Substitutions in a minibinder against a GyrI-like protein

A lone tryptophan, set on a strand in a site rich in tyrosines, marked the binding surface of the target, a GyrI-like domain-containing protein from Actinomycetota.

Target sequence: MSAMLEAEVKRTEPMTVAYIVMSGSYDQIPQAMGRLYGWLGGKGLRPEGMPHGVYLTDPAEGPIEQARWEVWAPVTDEAAEMPADAAGLGVKRVPAMLVAAAMHKGPYESIGATYEGLMRWVTEHGYHVSGPPEEVYFSDPSLVPPEEYLTEVLVPVAT

Starting binder: MKTLEEKYEEAYEIFEEMFNEWLEENGIEPTPEGLAKLNRKGNPAIAIEFLVADFFLLMRILEED

In silico complex, binder last:
Amino acid sequence: MSAMLEAEVKRTEPMTVAYIVMSGSYDQIPQAMGRLYGWLGGKGLRPEGMPHGVYLTDPAEGPIEQARWEVWAPVTDEAAEMPADAAGLGVKRVPAMLVAAAMHKGPYESIGATYEGLMRWVTEHGYHVSGPPEEVYFSDPSLVPPEEYLTEVLVPVAT
Amino acid sequence: MKTLEEKYEEAYEIFEEMFNEWLEENGIEPTPEGLAKLNRKGNPAIAIEFLVADFFLLMRILEED
């Protein structure tokens, strides 16, 4: 069972992200993306890497209306930092972090099994979780079937 | 030649169309009552799928001359 999970601890590369802080239901995604895109366009910024999702609350542990999460779009390191505004839009430098990481292969709805395996691996290897989980999405859904989606799960850890 | 802002607007319009088409294909009304089904299920996979699909579409649009 754990032999099917290929986990590692690594130090991430620092990056600059444009981001939006989201709260409440996932049906707000179209409106949130419209706000982010309008704001990026107004700032002259382009995505320079894969999309990230950062989950500030566990969506399995409460009503979805109480979920808090962020969407990150990597941008040039030349973008000036900006604290999140009243709409939740900002630019921040994400520092290098020590993370436990595992690749999830398959549909997004099955990602819970990868989290469970990774959390077990973290504990077994003497680490504890030190921050919210992050997902990096590598697969274009128009080009690959869901069983081939690749998503990296990153969990900040400390000893 | 499209400006960066026009490219972002195009990506958003396509995303909105994709979302509405998915709702129709799944029998979800584009009304508050229909959308409440998404919230009740608490299924982030739906949101992730649209977010990722939209982001890749945007990157393709931004690369066009």

The 65-residue binder met the target mainly through its first and third helices. Every structure and outcome here came from computer prediction, and none was measured at the bench. Each candidate was compared with the baseline, the best design up to that point.

1. With L4Y, in the first helix, the binder was predicted to bind far worse. Leucine had rested against target G44 and R46. The candidate could not be placed reliably, so a poor fit for the larger ring remained only a guess.

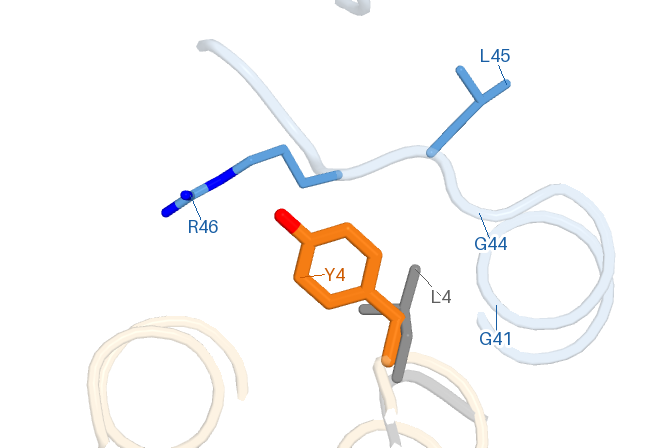
Close-up of L4Y with target G41, G44, L45 and R46, showing the old side chain in gray, the new one in orange and target residues in blue. Here and below, any dashes link polar atoms that lie close in one sampled model; the text goes by what most predictions agree on, which may be fewer bonds.

2. Predicted affinity decreased with K7E, also in the first helix. The lysine had sat near the like charge of target R46, so an acid might have offered attraction instead. No dependable pose emerged, however, and the loss went unexplained.

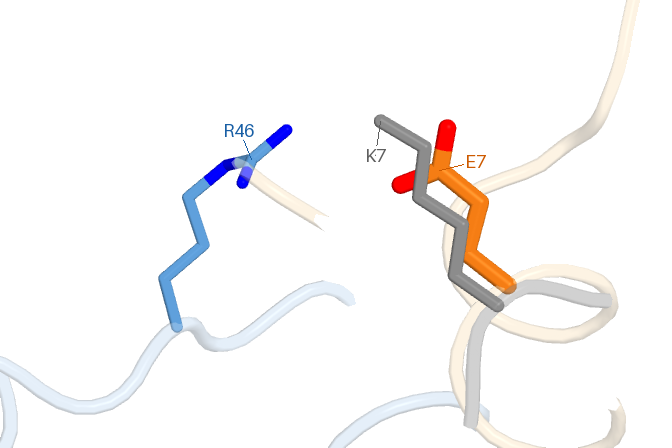
K7E beside target R46.

3. P44R and M59L, made together in the third helix, were predicted to be beneficial and gave a new baseline. Proline had only grazed target Y26 and P59, whereas arginine lay against both, reached Y55 and formed a salt bridge with E135. Binder L59 traded glancing contact with target G49 and M50 for packing against P47. A long polar side chain plausibly suited the tyrosines, but this candidate could not separate the two substitutions.

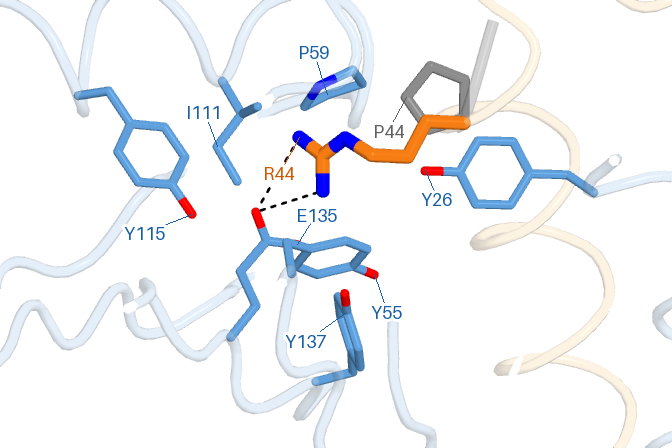
P44R among target Y26, Y55, P59 and E135.

4. The loop substitution N39M was predicted to be deleterious. Asparagine had brushed target I64, and methionine settled against both I64 and Y26. Elsewhere, binder V52 and A53 left target P141, and binder F56 left target M50, so the local gain may have unseated the third helix.

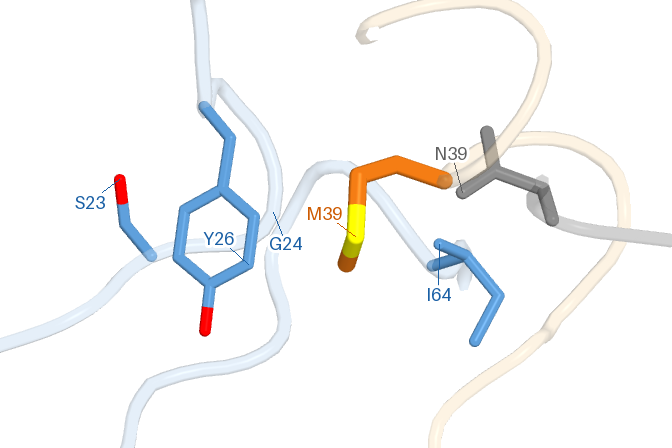
N39M near target Y26 and I64, with the old binder overlaid on the new pose.

5. The Y12V candidate was predicted to bind better and became the baseline. In the first helix, tyrosine had touched target G34, while valine met both G34 and Y37. Binder F15 shifted from target P30 to G34, and binder V52 and A53 lost target P141. A compact side chain probably fitted better against this glycine-rich target helix.

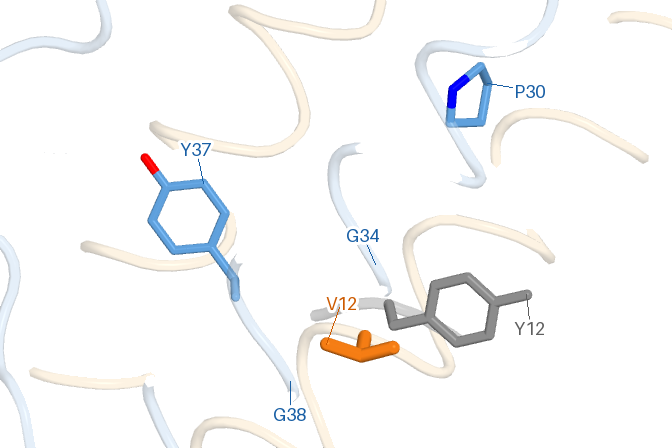
Y12V with target P30, G34, Y37 and G38.

6. L51M, midway along the third helix, lowered predicted affinity. Leucine had nestled among target I29, M33, P51, V71 and Y137, and methionine gave up I29 and P51. Some first-helix packing also disappeared, despite gains along the third helix. This hydrophobic pocket may prefer a branched side chain to a flexible, unbranched one.

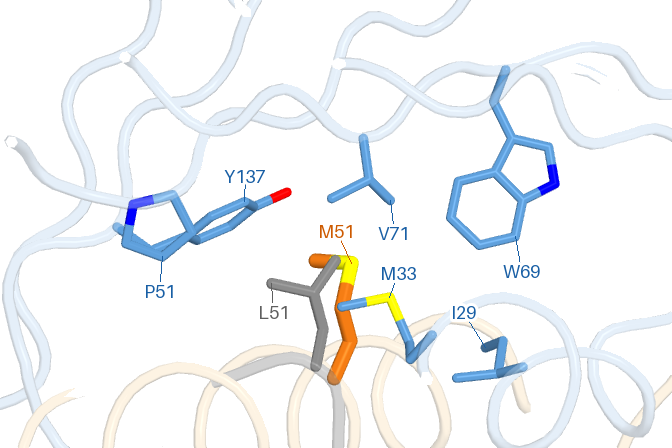
L51M among target I29, M33, P51, W69, V71 and Y137.

7. Predicted affinity increased with N43R, which was carried into the baseline. Near the start of the third helix, asparagine had lacked a steady partner, but arginine reached target I64, presumably owing to its length. Binder E5, R40 and A47 also gained contact with target G42, A60 and W69, respectively.

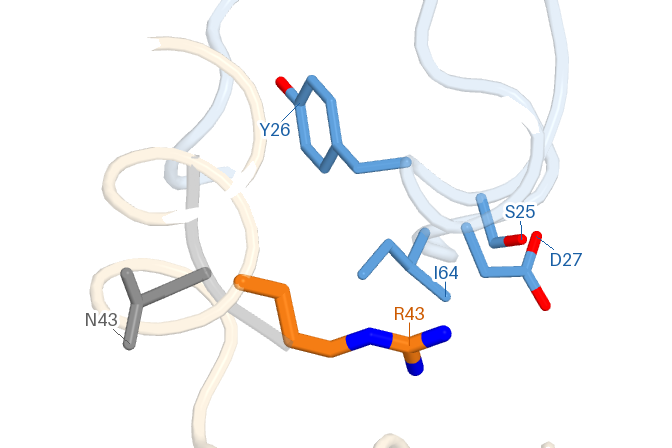
N43R with target S25, Y26, D27 and I64.

8. L35F, in the second helix, was predicted to be neutral and was not kept. The ring retained leucine's contact with target D27 and added Y26, while binder E5 lost target G42. The changes may have offset each other.

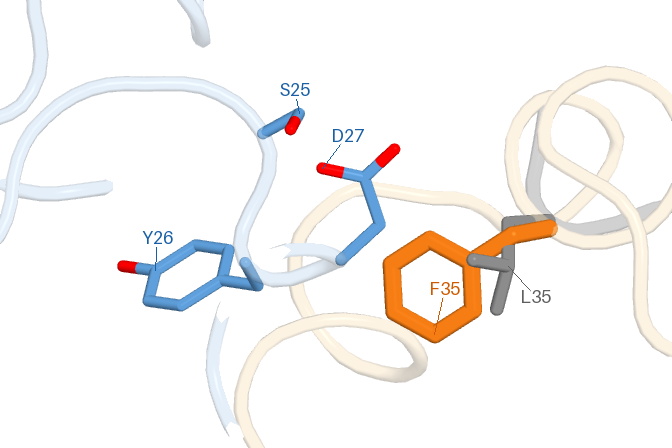
L35F beside target S25, Y26 and D27.

9. Y8R was predicted to be severely damaging. This first-helix tyrosine had lain against target Y37, L40 and G41 and hydrogen-bonded to the backbone of L45. Arginine instead bonded to the target's G34 backbone and touched G38, while binder L4 and E5 lost packing. The ring seemed to hold this end of the helix in position.

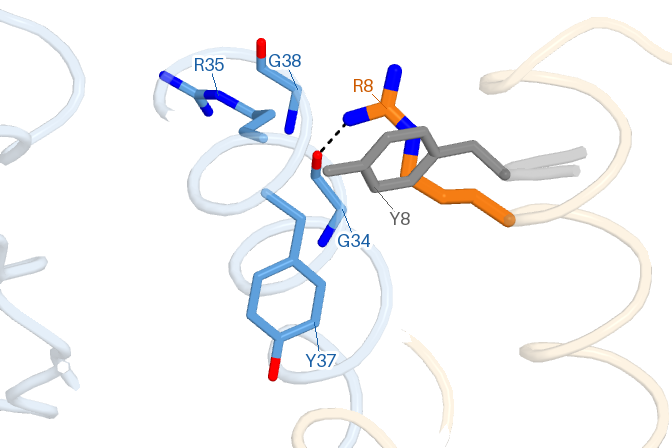
Y8R near target G34, Y37 and G38, with the old binder overlaid on the new pose.

10. The third-helix reversion L59M left predicted affinity about the same, and leucine stayed. Methionine pressed against target P47, which leucine now only skimmed, but binder L62 lost that same partner. The result suggested that P44R had supplied most of the benefit in candidate 3.

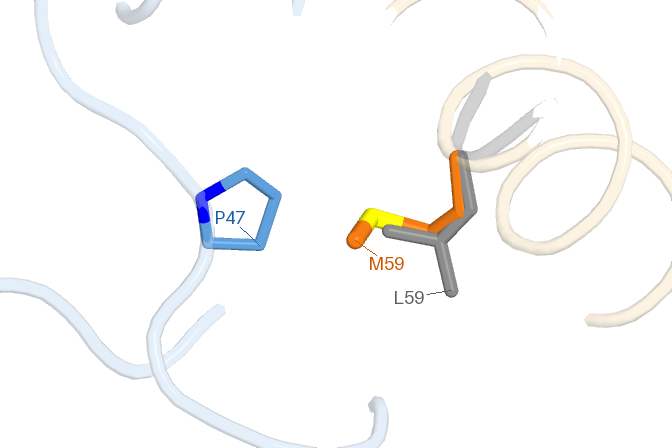
L59M beside target P47.

11. A candidate combining E49K and L59M, both in the third helix, was predicted to bind far worse. Glutamate had touched target Y108 and Y149 and hydrogen-bonded to the latter, whereas lysine kept only Y108. Methionine again met target P47. Since L59M alone had been neutral, the likely cause was the lysine, whose charged amine cannot accept a hydrogen bond from tyrosine.

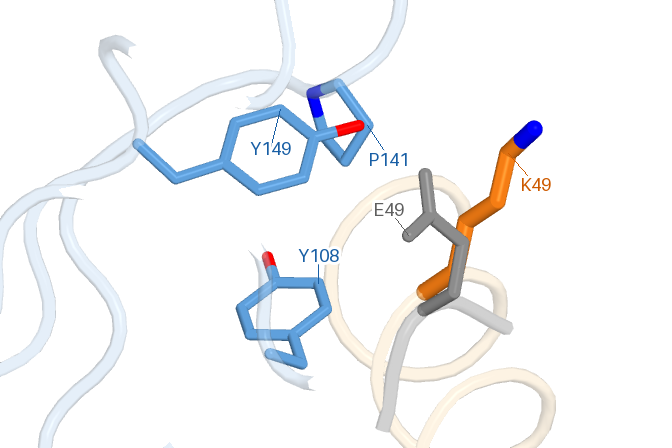
E49K with target Y108, P141 and Y149.

12. E63D, at the end of the third helix, was predicted to be tolerated without benefit, so the baseline stood. Glutamate had made no lasting contact, and aspartate formed a salt bridge with target R46. Such peripheral ion pairs often add little, because water competes for both charges.

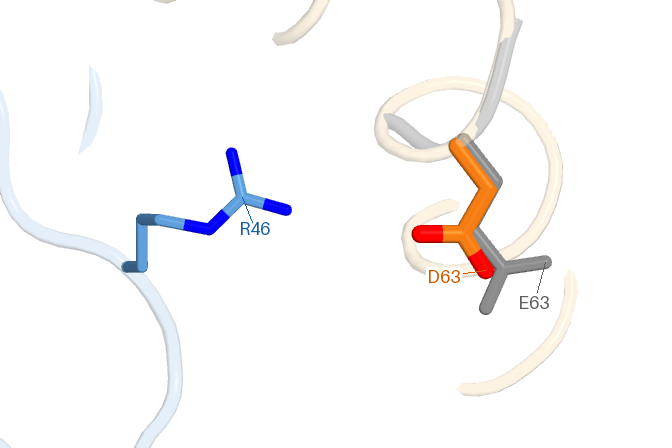
E63D beside target R46.

13. Predicted affinity hardly moved with F19W, in the first helix, and phenylalanine was retained. Both rings rested on target P30, and the larger one found no additional partner.

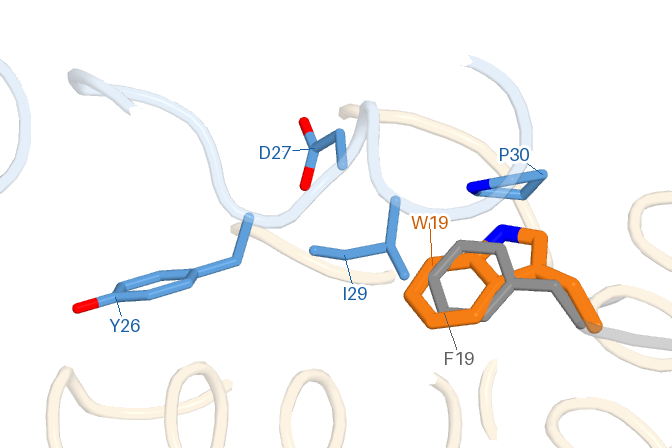
F19W near target Y26, D27, I29 and P30.

14. Together, L35F and E49K were predicted to be strongly deleterious. In the second helix, phenylalanine touched target D27 as leucine had. In the third, lysine met target Y108 and P141 but lost Y149 and its hydrogen bond. L35F alone had been neutral, which again implicated E49K.

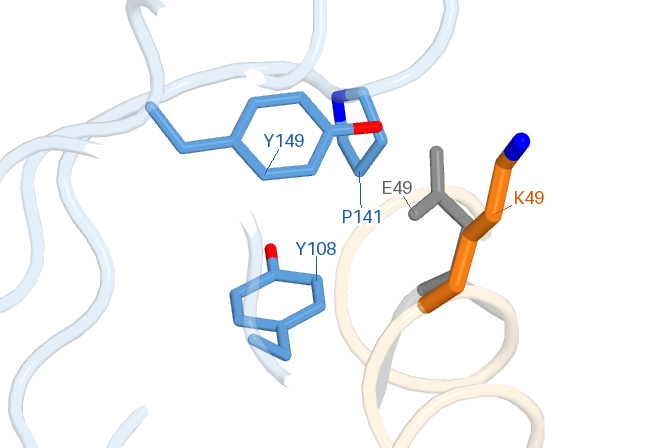
E49K among target Y108, P141 and Y149.

15. E9Q was predicted to be neutral and was set aside. Neither glutamate nor glutamine engaged the target consistently from this first-helix position, so the charge apparently mattered little.

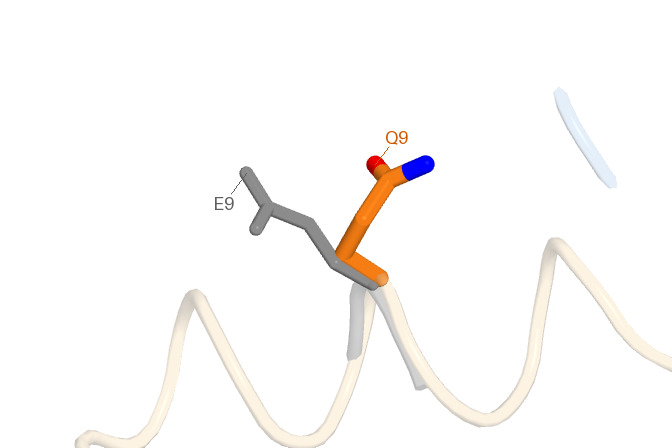
E9Q, with no target residue close enough to be drawn.

16. Predicted affinity decreased sharply with F50K, in the third helix. Phenylalanine had covered target I29 and P30, and lysine kept only P30. Binder V12 and F15 also came away from target Y37. Gains elsewhere, including a salt bridge from binder R43 to target D27, apparently could not make up for placing a charge on a nonpolar patch.

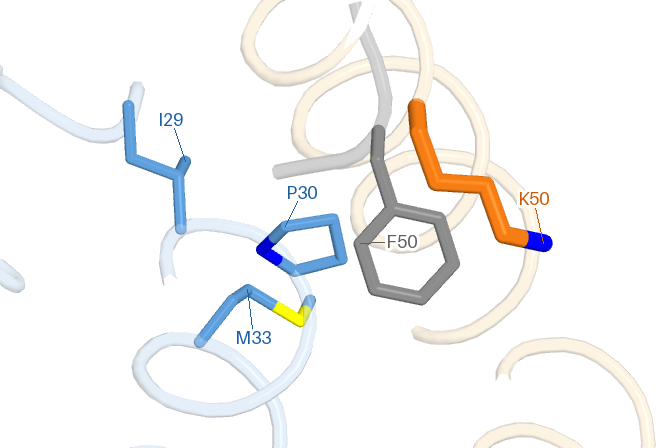
F50K with target I29, P30 and M33.

17. The third-helix pair R44Q and L51I was predicted to bind about as well as the baseline and was not adopted. Glutamine lost the salt bridge to target E135 but hydrogen-bonded to Y26 and Y55. Isoleucine kept target M33, W69 and V71 while losing P51 and Y137. Hydrogen bonds may have stood in for the ion pair, although neither substitution was tested alone.

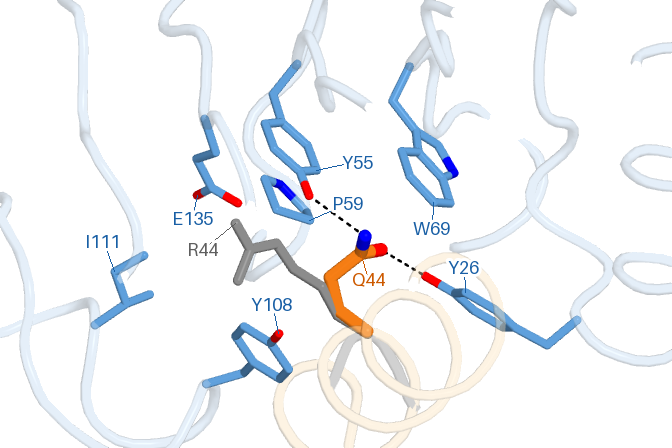
R44Q among target Y26, Y55, P59, W69 and E135.

18. F15W, in the first helix, was predicted to be highly damaging. Both rings touched target M33, G34 and Y37, so the local contacts did not explain the result. Binder E5, V12 and R40 lost packing, hinting that the bulkier ring had displaced the binder.

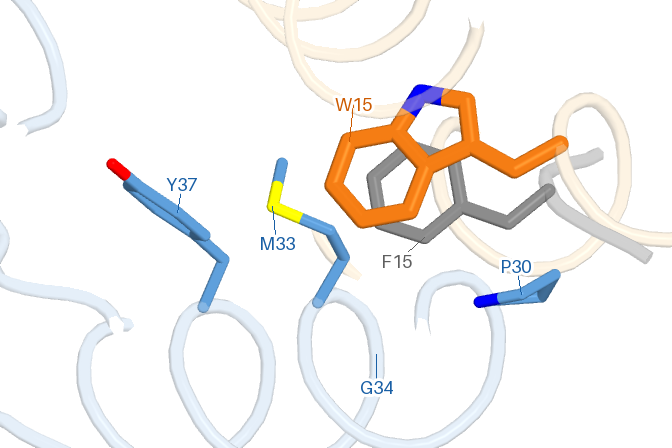
F15W with target P30, M33, G34 and Y37.

19. L59I made no appreciable difference to predicted affinity, and the baseline was unchanged. Either isomer only grazed target P47 from the third helix. A new hydrogen bond from binder R43 to the backbone of target S25 brought no evident advantage.

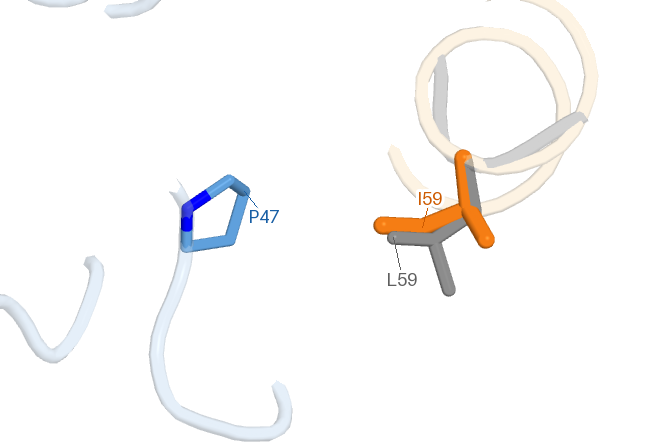
L59I beside target P47.

The best design overall was candidate 7, which carried Y12V, N43R, P44R and M59L. It was predicted to bind far better than the starting binder, with a confidently modelled interface.

Final binder: MKTLEEKYEEAVEIFEEMFNEWLEENGIEPTPEGLAKLNRKGRRAIAIEFLVADFFLLLRILEED

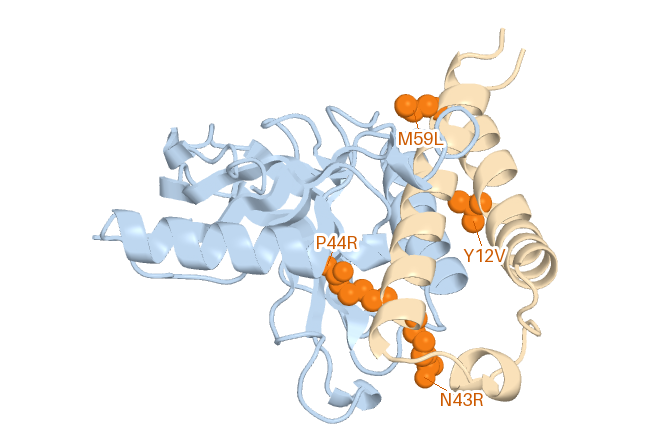
The whole final complex, with the target in pale blue, the binder in pale orange and side chains that differ from the start as orange spheres.

Along the binder's first helix, the predictions favored closely sized side chains against the target surface around G34, Y37 and G44: leucine at 4, a hydrogen-bonding tyrosine at 8, a compact valine at 12 and phenylalanine at 15. On the third helix, they favored arginine at 43 to reach target I64, and a long polar residue at 44 to meet target Y26 and Y55. They also favored glutamate at 49 to bond with target Y149, a nonpolar ring at 50 over target I29 and P30, and a branched hydrophobe at 51 beside target M33, W69 and V71.

The predictions argued against larger rings at binder positions 4 and 15, positive charge at 8, 49 and 50, glutamate at 7, and methionine at 39 and 51. Positions 9, 19, 35, 59 and 63 tolerated the conservative substitutions tried, and an added contact there was not enough to raise predicted affinity.